The target was a Cro/Cl family transcriptional regulator from Enterobacteriaceae.

Target sequence: MSDFPSILREVGLEVVAKATSRTVRQIYKWEKKKTLPRSDFTGETFLAKAIAEASNGRFTEKQILDAAINGRRSTSQEA

Starting nanobody (VHH), numbered sequentially along the chain: QVQLQESGGGLVQAGGSLRLSCAASGYTVSDLNMGWYRQAPGKEREFVAAILILDITDYADSVKGRFTISRDNAKNTVYLQMNSLKPEDTAVYYCAAVEYGLRSLRYWGQGTQVTVSS

Here is the predicted structure of the unmutated complex.
Amino acid sequence: MSDFPSILREVGLEVVAKATSRTVRQIYKWEKKKTLPRSDFTGETFLAKAIAEASNGRFTEKQILDAAINGRRSTSQEA
Amino acid sequence: QVQLQESGGGLVQAGGSLRLSCAASGYTVSDLNMGWYRQAPGKEREFVAAILILDITDYADSVKGRFTISRDNAKNTVYLQMNSLKPEDTAVYYCAAVEYGLRSLRYWGQGTQVTVSS
Repeated sequence: MSDFPSILREVGLEVVAKATSRTVRQIYKWEKKKTLPRSDFTGETFLAKAIAEASNGRFTEKQILDAAINGRRSTSQEA
Repeated sequence: QVQLQESGGGLVQAGGSLRLSCAASGYTVSDLNMGWYRQAPGKEREFVAAILILDITDYADSVKGRFTISRDNAKNTVYLQMNSLKPEDTAVYYCAAVEYGLRSLRYWGQGTQVTVSS
């Protein structure tokens, strides 16, 4: 099972940045946090969809969201 | 289709408390990513709190420590407990829900007014 940082590296950090209209520095932040911004889970942004499309079918939007929410669970001890 | 009904708004003195409720129908709240948003006149709608699947919660910095989001699956309802209210919290509060795995914020409630007097 791929974790979220591994998905980002498999797609490519620059590819993800371009697909999501973000800087590579912002993608590094997602990688370090092991998750997407909350806005993607609440439907305010569509970052997982953009990453899935850029992956050329390697990952679905659901697979990316599942990995990202599990990353929040693994780091949620701060809440 | 998810239908959302907010309640619990009103007028309260600064330092007071309110609990907002968002009753959902047409879908099970445990399968929804749900959140509260607020909009003051002349301002953009802003995020307040969310409860995601797996009961993961998140809060805007301006409300951390004062507001608590929770979910009651038996009543298919999400709550926002608001303590230590400030005049700056005055806004229309909206409940919103997104089905887990869907890409859009598809369902909004009608909003409930919260007014905090100084």

All structures and effects on binding described here were predicted by computation, and none was measured in an experiment.

The first variant combined L52F and D58T in CDR2 and ranked far worse than its parent, the starting nanobody. Leu52 had rested against target Phe41 and Ile69, and Asp58 against target Arg38. The variant could not be placed reliably on the target. A phenyl ring may have crowded the hydrophobic patch, or the lost negative charge may have mattered beside the arginine.

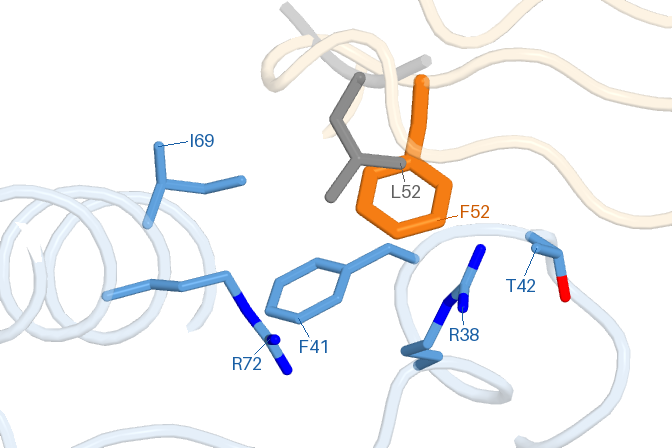
L52F with target Arg38, Phe41 and Ile69, showing the old side chain in gray, the new one in orange and target residues in blue. Throughout, dashed lines are the polar contacts of just the one model drawn; only those that persist from model to model count as bonds in the text.

With R103L and S104G in CDR3, the nanobody ranked worse. Both original residues had contacted target Phe46, and Arg103 had formed a salt bridge with target Glu61. The new binding geometry was uncertain, but leucine could not supply that charge pair, and glycine may have loosened the loop.

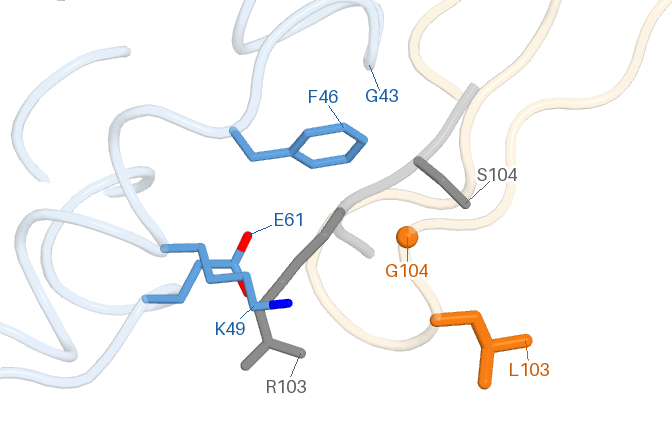
R103L and S104G laid onto the parent's pose, near target Phe46, Lys49 and Glu61.

Pairing N33G in CDR1 with L102R in CDR3 gave a far worse ranking. Asn33 had lain against target Phe41 and hydrogen-bonded to its backbone, whereas Leu102 had only grazed target Glu61. No dependable complex emerged. Losing the asparagine side chain was a plausible cause, although the two replacements were not tested separately.

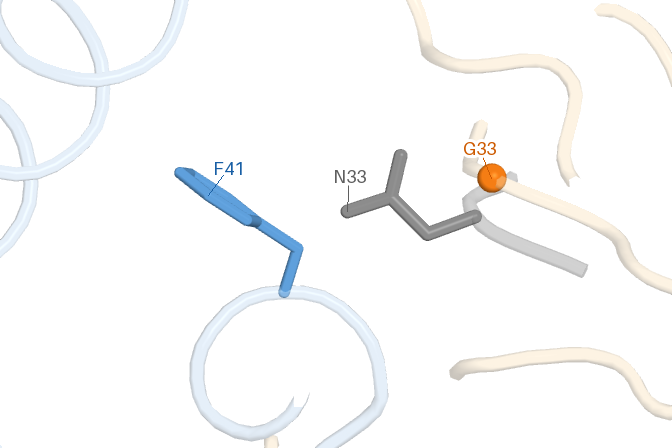
N33G beside target Phe41.

The CDR3 replacements S104E and L105T left the ranking essentially unchanged, and the parent was retained. Ser104 had touched target Phe46, while Glu104 found no lasting partner. Position 105 made no persistent contact as either leucine or threonine, which may explain its tolerance of a polar side chain.

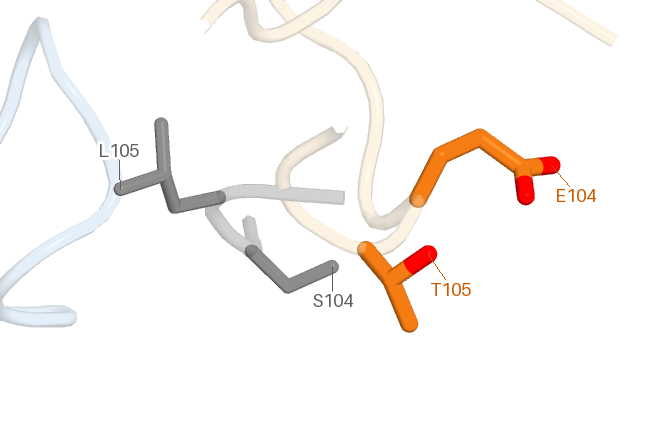
S104E and L105T, with the parent laid onto the variant's pose.

A variant carrying G101L and S104E in CDR3 ranked better and became the parent. Gly101 had only brushed target Leu65, whereas Leu101 lay against target Lys62, whose long hydrocarbon stem can accommodate a nonpolar neighbor. Glu104 kept the contact with target Phe46 and added a salt bridge to target Lys49. Nearby, binder Tyr100 gained contact with target Leu65, and binder Arg103 with target Phe41. Since S104E had brought no gain alongside L105T, the benefit may have depended on Leu101 or on the pair together.

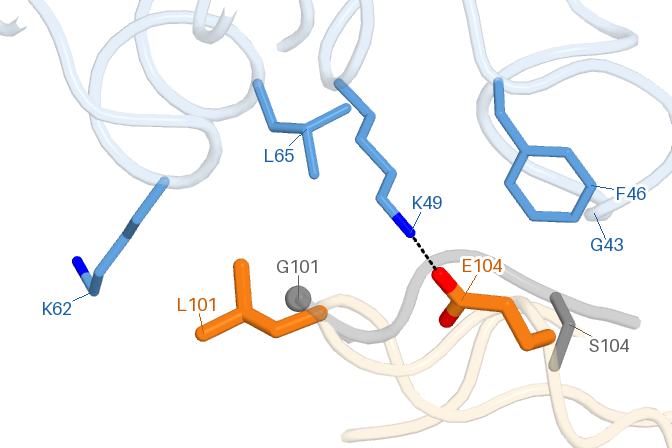
G101L and S104E with target Phe46, Lys49, Lys62 and Leu65.

Introducing L54E and I56D into CDR2 made the design rank far worse than the new parent. Leu54 had contacted target Arg73, and Ile56 had spanned target Ile69, Arg72 and Arg73. Although acidic residues might seem suited to these arginines, the variant had no well-defined placement. This stretch of helix probably favored nonpolar contact with the isoleucine and the arginine stems.

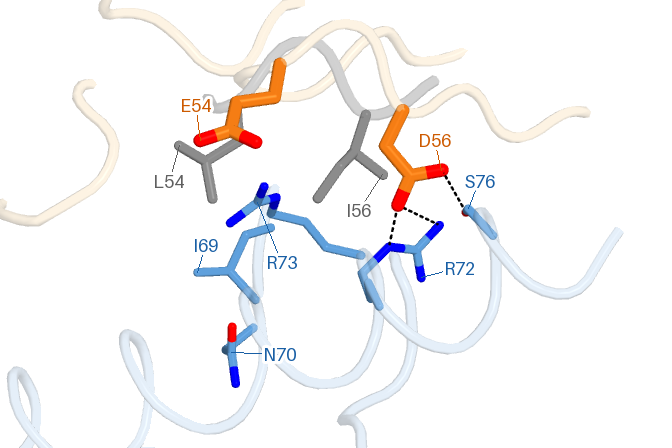
L54E and I56D facing target Ile69, Arg72 and Arg73.

The combination of I53F in CDR2 and R106H in CDR3 ranked far worse. Ile53 had sat against target Ile69, which Phe53 scarcely reached. Arg106 had contacted target Glu44, whereas His106 lay against target Gly43 and hydrogen-bonded to its backbone. That bond apparently did not offset poorer hydrophobic packing, the loss of a positive charge near the glutamate, or both.

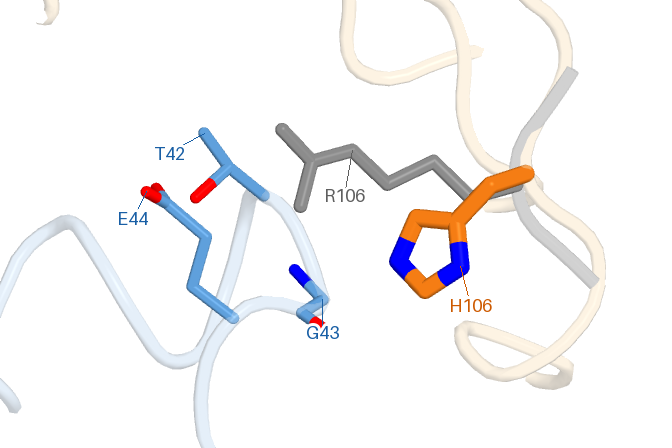
R106H near target Thr42, Gly43 and Glu44.

V98W and R103Y, both in CDR3, produced a variant that ranked far worse. Val98 had packed against target Thr42. In this parent, Arg103 formed salt bridges with target Asp40 and Glu61, hydrogen-bonded to the target backbone at Asp40 and Thr45, and touched target Phe41, Phe46 and Leu65. The variant's orientation was unresolved, but tyrosine was unlikely to reproduce this network, and tryptophan may have been too large for the valine's site.

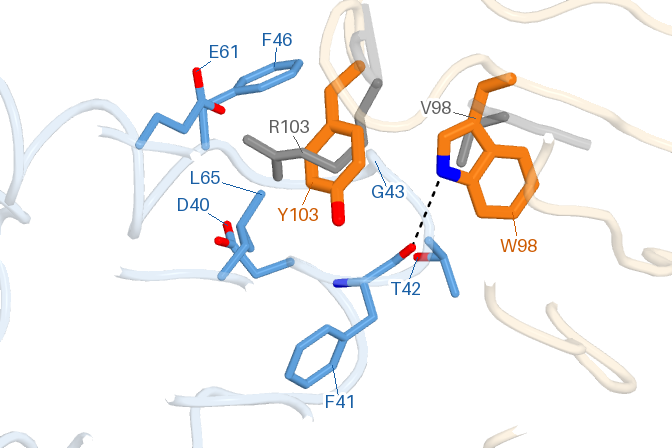
V98W and R103Y with target Asp40, Thr42, Phe46 and Glu61.

A far worse ranking also followed I53M in CDR2 with V98F in CDR3. The original residues had contacted target Ile69 and Thr42, respectively, and no trustworthy contacts could be assigned to their replacements. Compact, branched side chains may have fitted these sites better than a flexible methionine or a bulky ring.

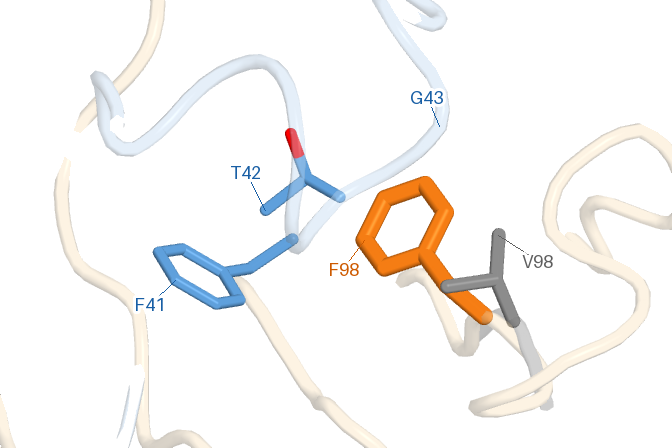
V98F beside target Phe41, Thr42 and Gly43.

The CDR2 variant with L52Q and I56V ranked far worse. Gln52 still contacted target Phe41 and Ile69, and Val56 still reached target Ile69, Arg72 and Arg73, so the contacts alone did not explain the result. A polar amide on a hydrophobic patch, or looser packing by the shorter valine, could have been responsible.

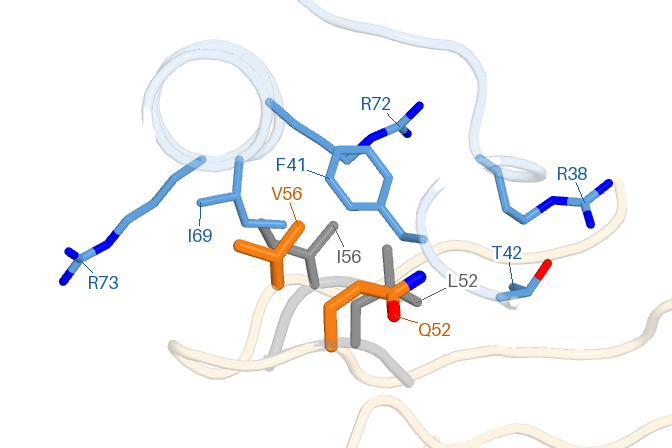
L52Q and I56V with target Phe41, Ile69, Arg72 and Arg73.

When L52I was combined with R103Y, the design ranked far worse. No reliable binding mode was found. Tyrosine again removed the charge that had paired with target Asp40 and Glu61. Isoleucine preserved hydrophobicity at the position facing target Phe41 and Ile69, but branching closer to the backbone may have altered the fit.

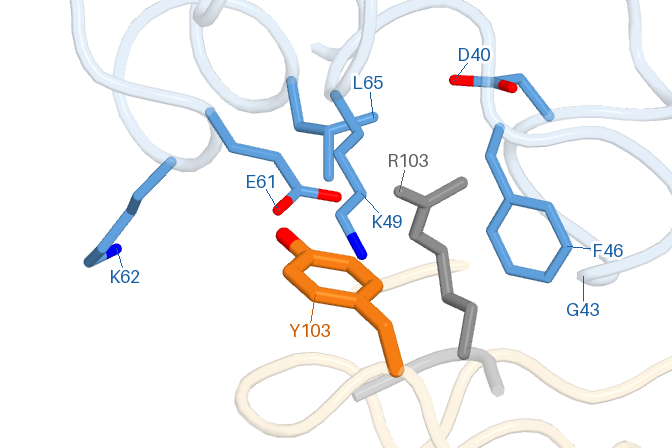
R103Y near target Asp40, Phe46 and Glu61.

Together, L52Q and D58Y in CDR2 ranked far worse than the parent. Glutamine put a polar group where Leu52 had met target Phe41 and Ile69, while tyrosine replaced a small acidic residue beside target Arg38. Either could have been disruptive, and the modelled complex was too uncertain to distinguish them.

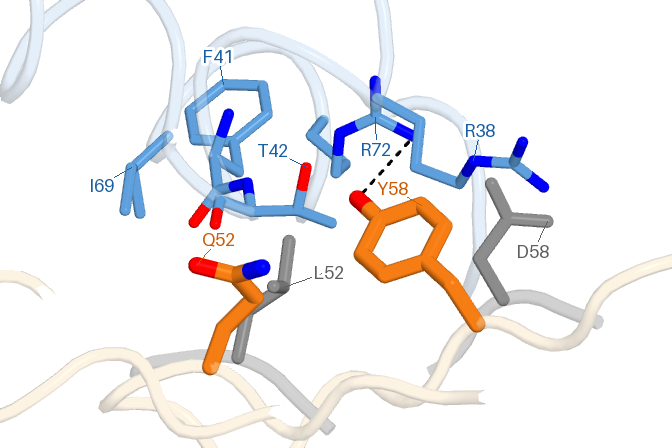
L52Q and D58Y with target Arg38, Phe41, Ile69 and Arg72.

The variant bearing A50E in CDR2 and R103E in CDR3 ranked far worse. Ala50 had made only glancing contact with target Arg38 and Thr42, and there may have been little room for glutamate. No convincing complex was obtained, but charge reversal at binder position 103 would be expected to repel target Asp40 and Glu61.

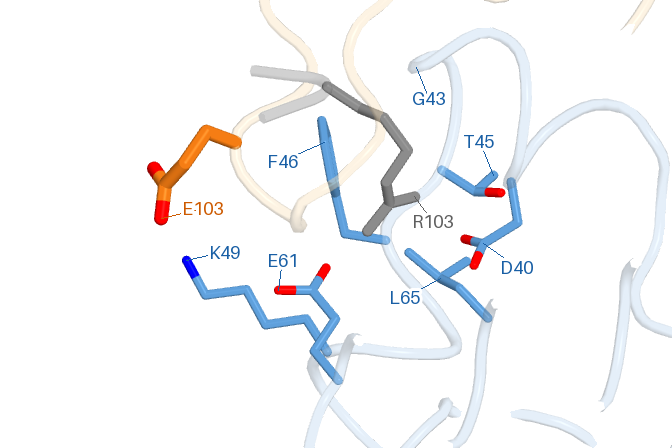
R103E laid onto the parent's pose, near target Asp40, Phe46 and Glu61.

A50E paired with R103M likewise ranked far worse, again without a dependable placement. Methionine offered a long nonpolar chain for target Phe41, Phe46 and Leu65, but lacked arginine's charge and side-chain hydrogen-bond donors. Avoiding the charge reversal was therefore insufficient, although the shared A50E could have harmed both variants.

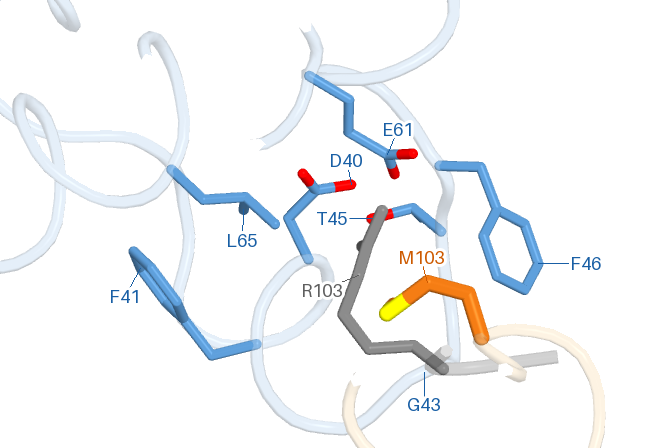
R103M laid onto the parent's pose, near target Asp40, Phe41, Phe46 and Glu61.

With V98Y and R106N in CDR3, the ranking was far worse. Val98 had adjoined target Thr42, and Arg106 target Glu44, but the new contacts could not be established. The result was consistent with limited space for any aromatic ring at position 98, and with a preference for positive charge at position 106.

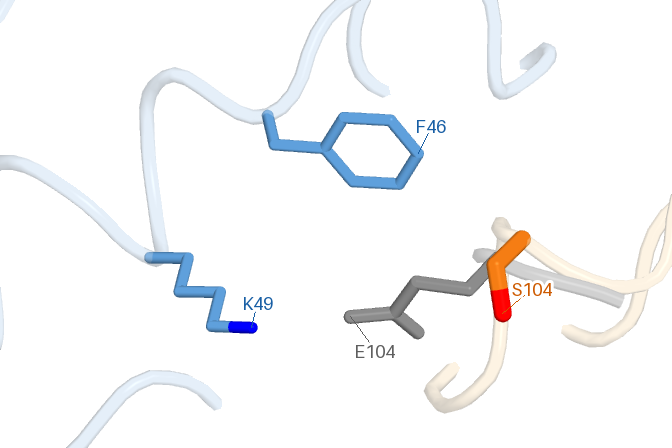
V98Y and R106N near target Thr42, Gly43 and Glu44.

The replacements L54E and R103N yielded a design that ranked far worse. Its position on the target was unclear. Glutamate removed the nonpolar side chain that had lain along target Arg73, and asparagine, being short and neutral, was unlikely to bridge target Asp40 and Glu61 as arginine had.

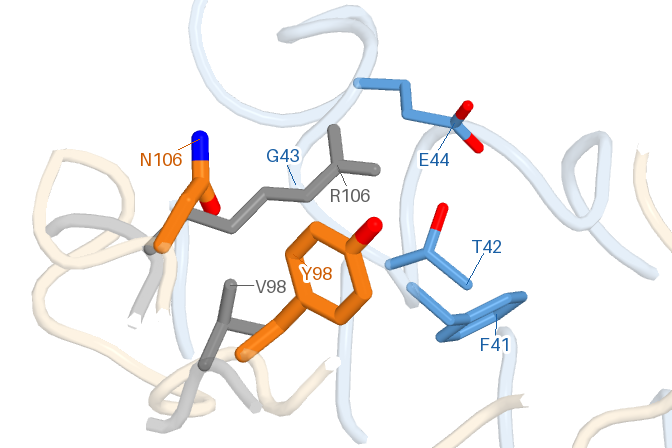
V98Y and R106N near target Thr42, Gly43 and Glu44.



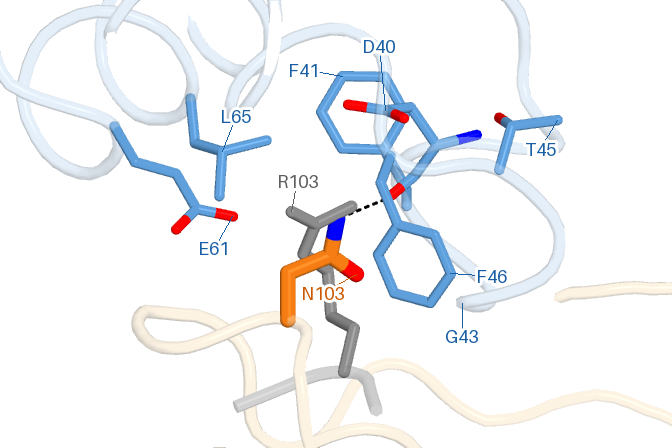
R103N with target Asp40, Thr45, Phe46 and Glu61.

L52I in CDR2 with Y100W in CDR3 ranked far worse. Tyr100 had rested on target Leu65 and hydrogen-bonded to the backbone of target Leu65 and Asp66, as well as to the Asp66 side chain. The variant gave no reliable geometry. Tryptophan, lacking the hydroxyl, may have disturbed these bonds, and Ile52 may have fitted target Phe41 and Ile69 less well.

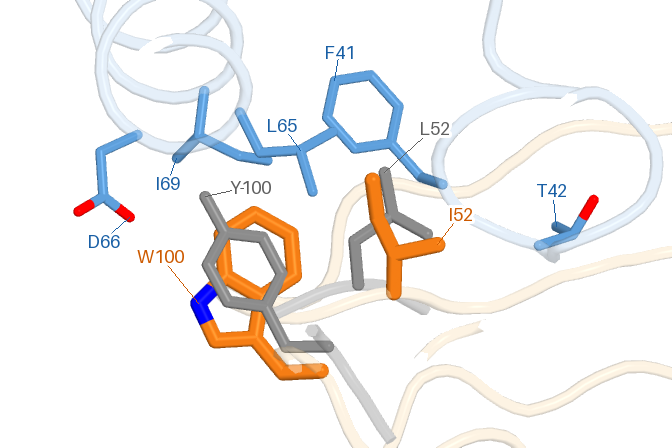
L52I and Y100W with target Phe41, Leu65, Asp66 and Ile69.

The variant with I56L in CDR2 and L102N in CDR3 ranked better and was carried forward. Leu56 contacted target Ile69, Arg72 and Arg73 just as Ile56 had, and neither residue at position 102 engaged the target consistently. The contacts thus left the gain unexplained. Leucine may have fitted the helix more closely, or asparagine may have suited an exposed loop position.

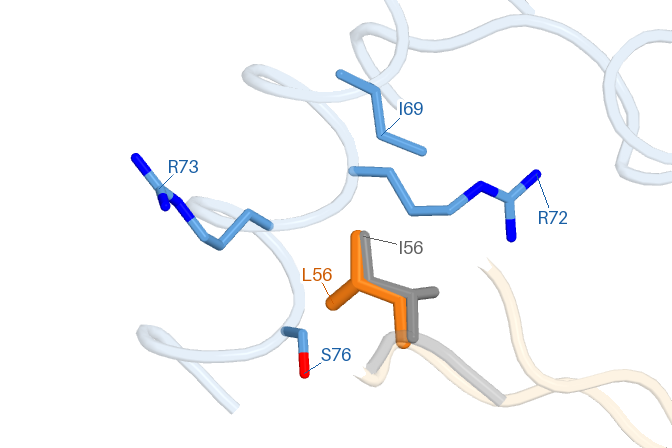
I56L facing target Ile69, Arg72, Arg73 and Ser76.

This design, carrying I56L, G101L, L102N and S104E, was the best overall. It ranked far better than the starting nanobody, and its interface was predicted with moderate confidence.

Final sequence: QVQLQESGGGLVQAGGSLRLSCAASGYTVSDLNMGWYRQAPGKEREFVAAILILDLTDYADSVKGRFTISRDNAKNTVYLQMNSLKPEDTAVYYCAAVEYLNRELRYWGQGTQVTVSS

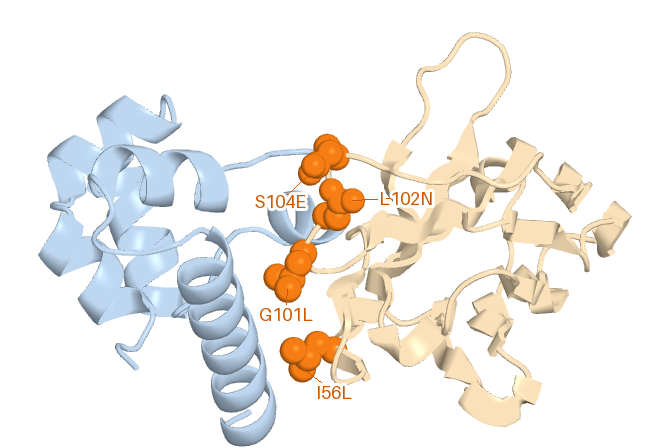
The final complex, with the target in pale blue, the binder in pale orange and side chains differing from the start as orange spheres.

One earlier comparison also informed the picture of this interface: L54G with E104S, tested on the G101L and S104E parent directly after A50E with R103M, ranked worse. Gly54 only skimmed target Arg73, and Ser104 kept contact with target Phe46 but lost the salt bridge to target Lys49.

Overall, the predictions favored aliphatic side chains at binder positions 52, 53, 54 and 56, covering target Phe41, Ile69, Arg72 and Arg73. In CDR3 they favored Arg103 between target Asp40 and Glu61, Tyr100 against target Leu65 and Asp66, a compact Val98 at target Thr42, and Leu101 on target Lys62. Binder Glu104 contacted target Phe46, although its salt bridge was absent from the final model. Polar support came from binder Asn33 at the target Phe41 backbone, binder Asp58 at target Arg72, and binder Tyr37 and Arg106 at target Glu44. Because replacements were always paired, individual preferences remained inferences. With that limit, the predictions disfavored polar or acidic residues in the hydrophobic CDR2 patch, aromatic rings at position 98, and every tested replacement of Arg103.